Designing a minibinder against ThiS

A lone cysteine sits just ahead of the two glycines that end ThiS, a thiamine biosynthesis protein from Bacteroidales. That tail, together with the neighbouring strands and loops, forms the site for an 82-residue helical minibinder. All structures and binding outcomes here come from computation, and none is measured.

Target sequence: MNIKVNNKEMIVPEGSSLSQLSQTLNLPEKGVAIAVNNQMIPRQNWLDKKLAENDQIVVIKAACGG

Starting binder: SLQVINVLRVFIQAFDIIRDDMKELYPKVEGKPEFFAAQKQKVRRVLKAAKEKGGYTLNDVVGMIEEFEREAPEFFDRKLNQ

Folding the sequences together gives this model.
């Protein structure tokens, strides 16, 4: 399925969670905020947050990768 | 546009989350909340301009996110070296 991350198109497996996306992006464990469709998603909810076709995702981080 | 405005709002919300996370990684940063407050106010000024005048694209906002991402590690690196 197709999503946008910081205005760049990206293809991920159907049924992907926000947690799986964070691993794909190699995001650090701390110092990262992610919003899906203009709603900030707390880290404790990333595992249960399922992504959908054409979701708009914003990632902001303070630390260099992993 | 509304997409630009919404991304700016999300960006503003992110500073508090990131600040709290970074306190756990870099305890010495605890004494310098001014960095995040200044970044937050910078983005608030842009949000006001975007609402009143427009003229921002989504790529402009992504560029601001990328600038923050470059500045934040340098801030922490300078603190560790001081």
């Amino acid at each position: 399925m197709n999503i946008k991350v910081n205005n760049k198109e990206m293809i991920v497996p159907e049924g992907s969670s926000l947690s799986q996306l964070s691993q794909t992006l190699n995001l650090p464990e701390k110092g990262v905020a992610i919003a899906v469709n203009n709603q900030m998603i707390p880290r404790q909810n990333w595992l249960d947050k399922k992504l959908a076709e054409n979701d708009q995702i914003v990632v902001i981080k303070a630390a260099c990768g992993g | 546009s509304l997409q630009v405005i919404n991304v700016l709002r999300v960006f503003i919300q992110a500073f508090d989350i990131i600040r709290d996370d970074m306190k756990e990684l870099y305890p010495k940063v605890e004494g310098k909340p001014e960095f995040f407050a200044a970044q937050k106010q910078k983005v608030r000024r842009v949000l006001k301009a975007a609402k009143e005048k427009g003229g921002y694209t989504l790529n402009d906002v992504v560029g601001m996110i990328e600038e923050f991402e470059r500045e934040a590690p340098e801030f922490f690196d300078r603190k560790l070296n001081q």

The binder meets the target mainly through helices 1 and 4. Each variant makes one substitution in the current lead, which at first is the starting binder.

1. Would you expect I18T to loosen the binder's hold? Ile18, in helix 1, lies against the target's Gly31, Val32, Ile60, Lys61 and Ala62. Yes, the predicted hold loosens sharply. The variant finds no reliable placement on the target. Threonine is shorter and more polar, so it probably leaves this largely nonpolar patch poorly filled.

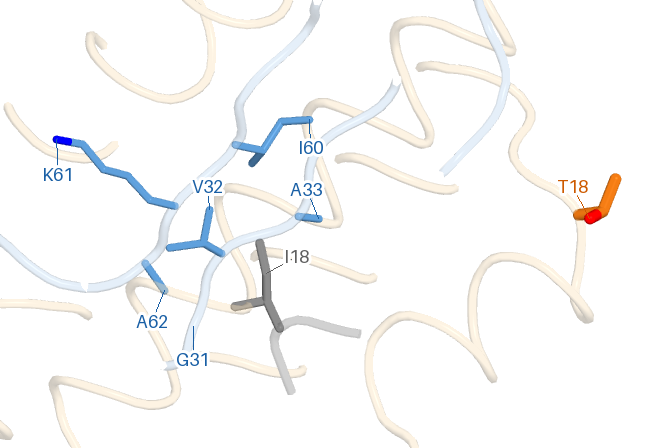
I18T overlaid on the earlier pose near Gly31, Val32, Ile60, Lys61 and Ala62, with the old side chain gray, the new one orange and target residues blue. Each close-up shows one of several predicted models, with close polar atoms joined by dashes; the description keeps to bonds found in a majority of the models.

2. What happens to binding when the binder carries N59Y? Asn59, in helix 4, hydrogen-bonds to the target's Asn7. Predicted binding deteriorates greatly, and the position of the binder becomes uncertain. A tyrosine ring may be too bulky here, with its hydroxyl too far out to replace the amide's bond.

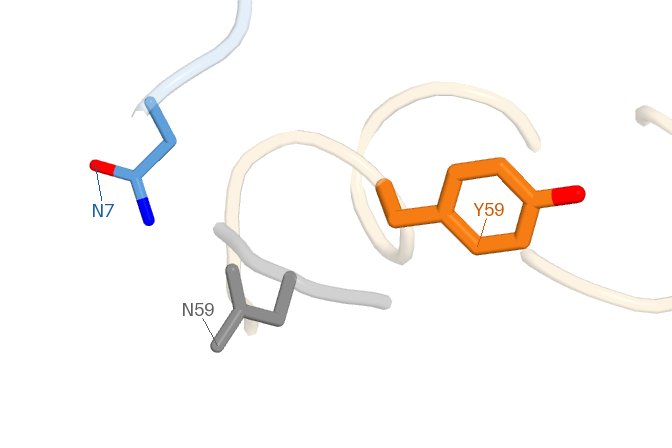
N59Y overlaid on the earlier pose beside the target's Asn7.

3. Is E24Y something you would regret ordering? Glu24, in helix 1, rests against the target's Lys30 and forms a salt bridge with it. Not really: predicted binding is about the same, and the current lead stays. Tyrosine still touches Lys30 but cannot pair with its charge. The bridge seems dispensable, at least when a ring can lie along the lysine instead.

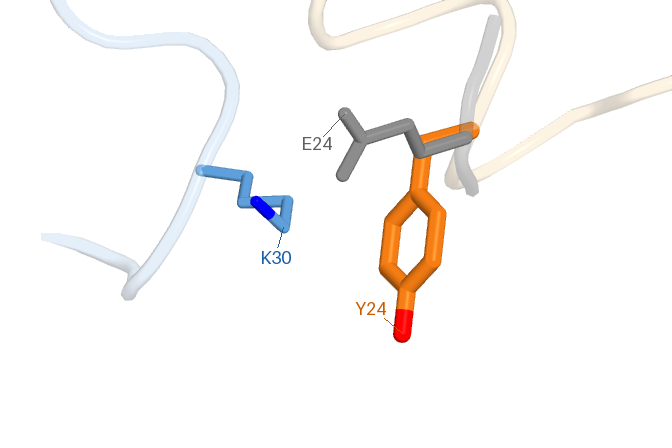
E24Y beside the target's Lys30.

4. Should L25D weaken the hold? Leu25, in helix 1, also leans on the target's Lys30. Yes, the modelled hold is far weaker. Aspartate hardly reaches the lysine. The binder's Glu24 loses its salt bridge and its Asp21 loses a contact with the target's Gly31, although its Gln13 now meets the target's Met40. The carbon chain of Lys30 probably benefits more from leucine's nonpolar cover than its charge does from another nearby acid.

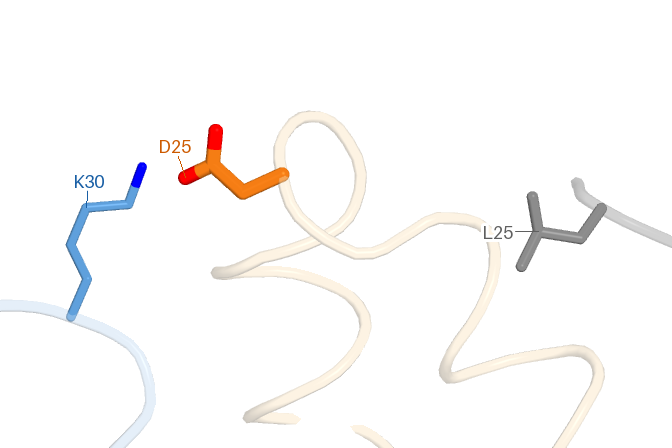
L25D beside the target's Lys30, with the old binder overlaid on the new pose.

5. How does binding respond to V7H? The binder's Val7, in helix 1, sits against the target's Val58 on a strand. Computed binding falls steeply, and no dependable complex emerges. A larger, polar ring is probably a poor substitute in this close meeting of small hydrocarbon side chains.

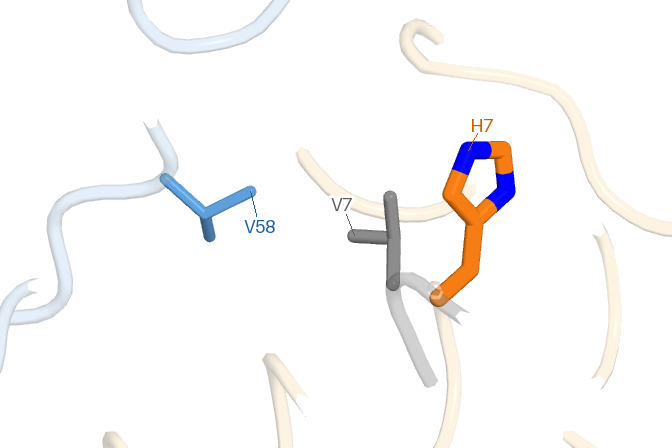
V7H overlaid on the earlier pose beside the target's Val58.

6. Would you regret ordering F68L? Phe68, in helix 4, covers the target's Ile60 and Ala62. Probably, since predicted binding is much worse. The model cannot place this variant with confidence. Leucine is also hydrophobic, which suggests that the ring's reach or flat shape matters.

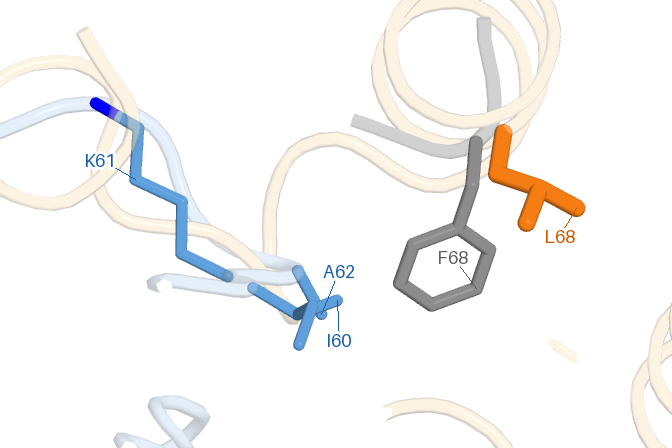
F68L overlaid on the earlier pose near the target's Ile60, Lys61 and Ala62.

7. Would you expect F68V, replacing that same ring over the target's Ile60 and Ala62, to loosen the hold? Yes, the predicted loss is large. Again there is no trustworthy binding arrangement. Valine is smaller still and less suited to a helix, and the two results together suggest that a smaller aliphatic side chain cannot fill the ring's place.

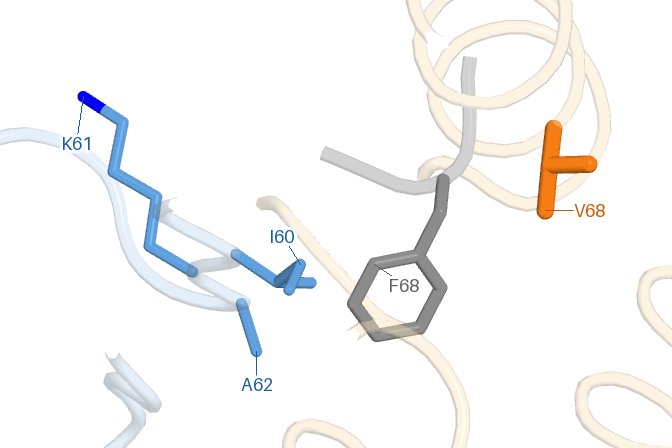
F68V overlaid on the earlier pose near the target's Ile60, Lys61 and Ala62.

8. What becomes of binding with A14Q? The methyl group of Ala14, in helix 1, touches the target's Ile60. Binding is predicted to deteriorate severely, with no settled position for the binder. The helix probably runs too close to the target's strands here to admit a long, polar side chain.

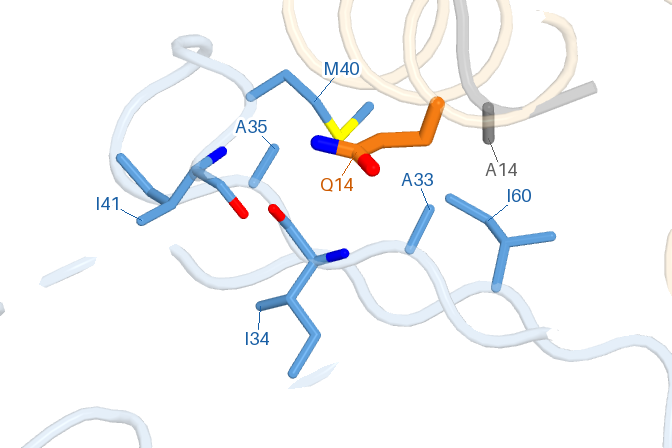
A14Q overlaid on the earlier pose near the target's Ala33, Ala35, Met40 and Ile60.

9. Is D21S an order you would regret? Asp21, in helix 1, touches the target's Lys30 and Gly31 and hydrogen-bonds to the Gly31 backbone. No, predicted binding improves, and this variant becomes the current lead. Serine keeps the backbone bond, and the binder's Met22 gains a contact with Lys30. A small, neutral hydroxyl may make that bond more cheaply than a carboxylate, which is costly to strip of water.

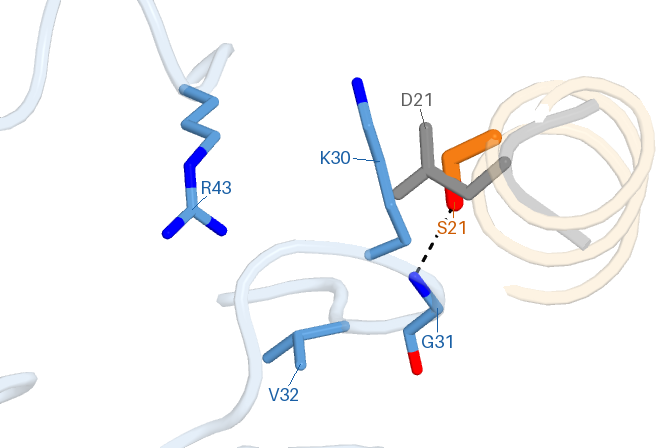
D21S near the target's Lys30, Gly31, Val32 and Arg43.

10. Should A72S loosen the hold? Ala72, in helix 4, lies against the target's Ala62, where the tail begins. No, the modelled hold tightens, and the current lead now carries both D21S and A72S. Serine keeps that contact and adds a hydrogen bond to the backbone of the target's Ala63. The binder's Met22 and Asp77 reach the target's Cys64, and its Phe68 meets the target's Lys61. The binder's Ile18 leaves the target's Ala33, and its Glu69 gives up a backbone bond to Lys61. The new hydroxyl plausibly helps fix the tail while adding little bulk.

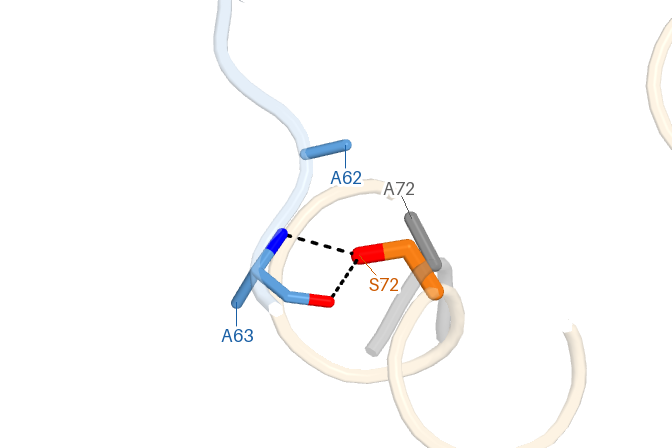
A72S beside the target's Ala62 and Ala63.

11. What happens to binding with V7E, which replaces the binder's valine facing the target's Val58? Predicted binding drops heavily, and the variant has no convincing placement. Glutamate would press a charge against a nonpolar side chain, a likely mismatch that agrees with the histidine result.

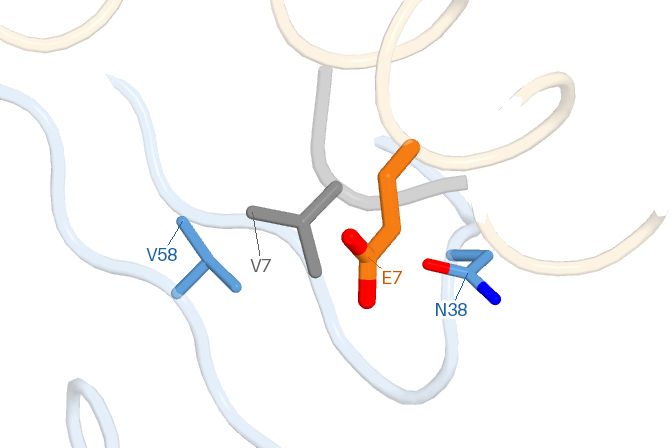
V7E near the target's Asn38 and Val58.

12. Is E69Q something you would regret ordering? In the current lead, Glu69 of helix 4 lies along the target's Lys61 and forms a salt bridge with it. Probably, as computed binding is far worse. Glutamine still touches Lys61 and bonds to its backbone, but the charge pair is gone. The binder's Phe68 also loses Lys61, and its Asp77 loses the target's Cys64 and a backbone bond to Gly66. With size nearly unchanged, the missing charge is the likely cause.

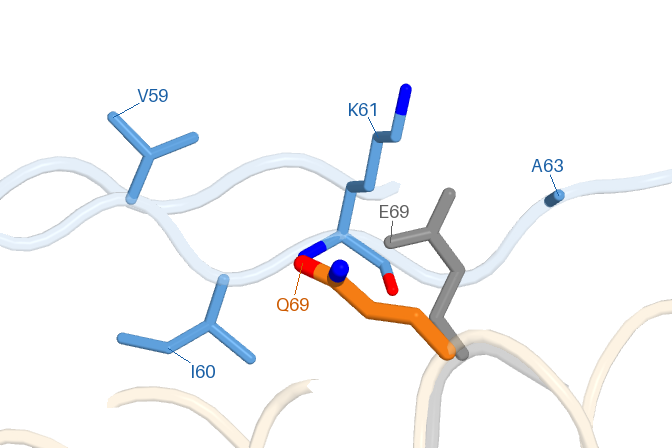
E69Q near the target's Val59, Ile60, Lys61 and Ala63.

13. Would you expect F11T to loosen the hold? Phe11, in helix 1, is another residue resting on the target's Ile60. No, the predicted hold is essentially unchanged, and the substitution is not carried forward. Threonine only grazes Ile60, while the binder's Phe76 picks up the target's Cys64. This ring seems expendable, perhaps because other binder residues still surround Ile60.

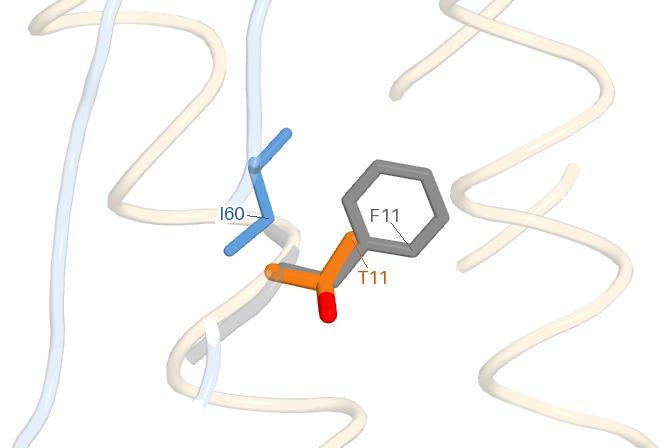
F11T beside the target's Ile60.

14. How does binding fare with E69P, which replaces the glutamate paired with the target's Lys61? It is predicted to deteriorate greatly. Proline touches the target's Ala62 and Ala63 instead. The binder's Ile18 and Met22 gain Ala62, but Met22 loses the target's Lys30 and Cys64, and the binder's Glu24 slips off Lys30. As with glutamine, losing the salt bridge is a likely cause, and proline may also distort helix 4.

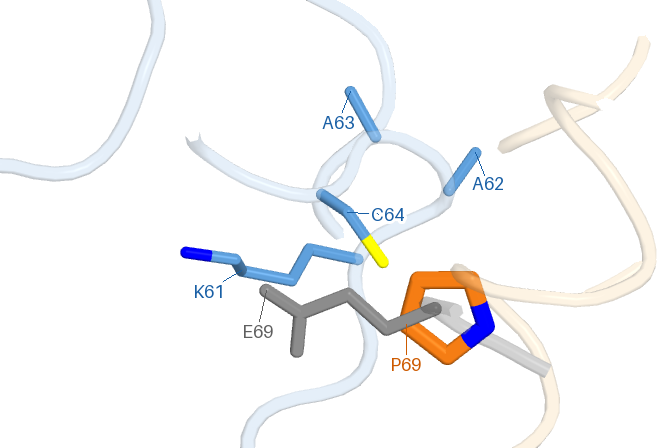
E69P near the target's Lys61, Ala62, Ala63 and Cys64.

15. Would you regret ordering A14V, a change to the alanine that touches the target's Ile60? Probably: modelled binding is much worse, and no reliable complex forms in the prediction. Valine is nonpolar yet fares as badly as glutamine, which points to lack of room as the shared problem.

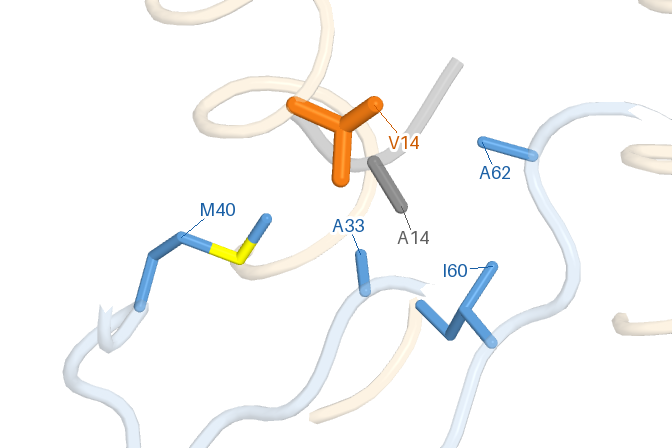
A14V overlaid on the earlier pose near the target's Ala33, Met40, Ile60 and Ala62.

16. Should Y26M weaken the hold? Tyr26, in the loop after helix 1, touches the target's Cys64 in the current lead. Yes, the predicted hold is weaker. Methionine makes no lasting contact with the target. The binder's Met22 and Glu24 also lose contacts with the target's Lys30, and its Phe76 leaves the target's Ala62. A rigid ring may support the tail better than a flexible chain can.

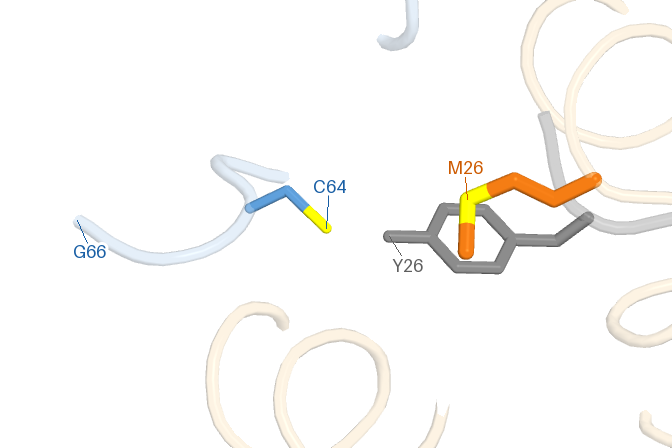
Y26M near the target's Cys64 and Gly66.

17. What happens to binding when V7Y replaces the binder's valine against the target's Val58? Predicted binding deteriorates, though less than with histidine or glutamate. Tyrosine keeps the Val58 contact and bonds to the backbone of the target's Asn7. However, the binder's Gln3 loses its hydrogen bond to the target's Gln56, and its Glu24 loses a contact with the target's Lys30. The ring probably offers some useful nonpolar surface, but its bulk may shift helix 1.

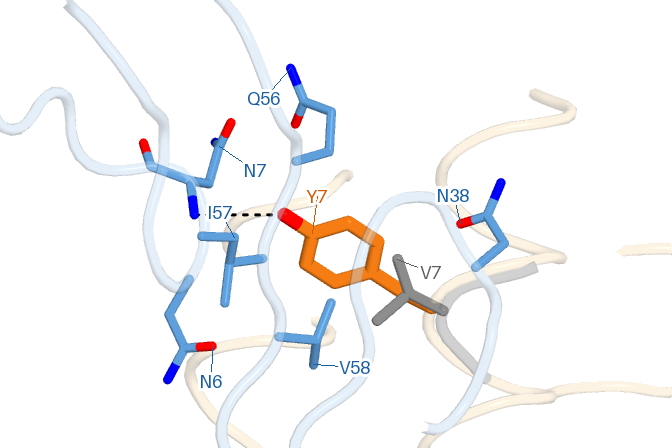
V7Y near the target's Asn6, Asn7, Asn38, Gln56 and Val58.

The best design overall carries D21S and A72S. It is predicted to bind better than the starting binder, and its interface is modelled with confidence.

Final binder: SLQVINVLRVFIQAFDIIRDSMKELYPKVEGKPEFFAAQKQKVRRVLKAAKEKGGYTLNDVVGMIEEFERESPEFFDRKLNQ

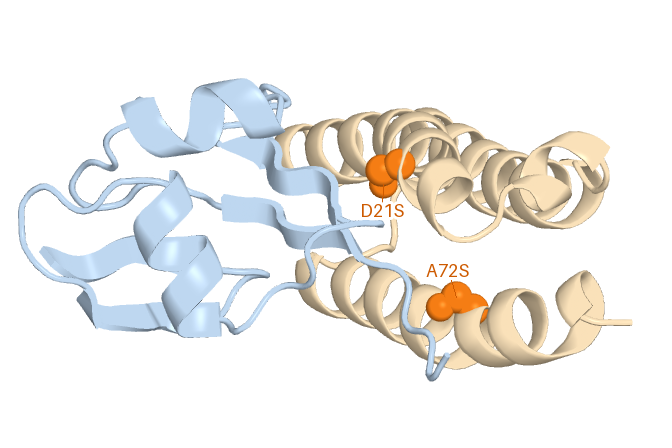
The final complex, with the target pale blue, the binder pale orange and the side chains that differ from the start as orange spheres.

Over the target's strands, the predictions favor closely fitted nonpolar side chains. Around the target's Ile60, the binder does best with a small Ala14, a full-sized Ile18 and an aromatic Phe68, while its Phe11 can give way to threonine. The binder's Val7 suits the target's Val58 better than any larger or more polar replacement tried.

At the edges, the predictions favor serines at binder positions 21 and 72, which bond to the backbone of the target's Gly31 and Ala63. They also favor the binder's Asn59 facing the target's Asn7, and its Tyr26 against the target's Cys64. The target's two lysines differ: Lys61 appears to need the charge of the binder's Glu69, whereas Lys30 appears to need cover from the binder's Leu25 and tolerates losing its salt bridge.

The changes the predictions advise against are added bulk at binder positions 7, 14 and 59, smaller side chains at 18 and 68, an aspartate at 25, loss of the ring at 26 and loss of the charge at 69.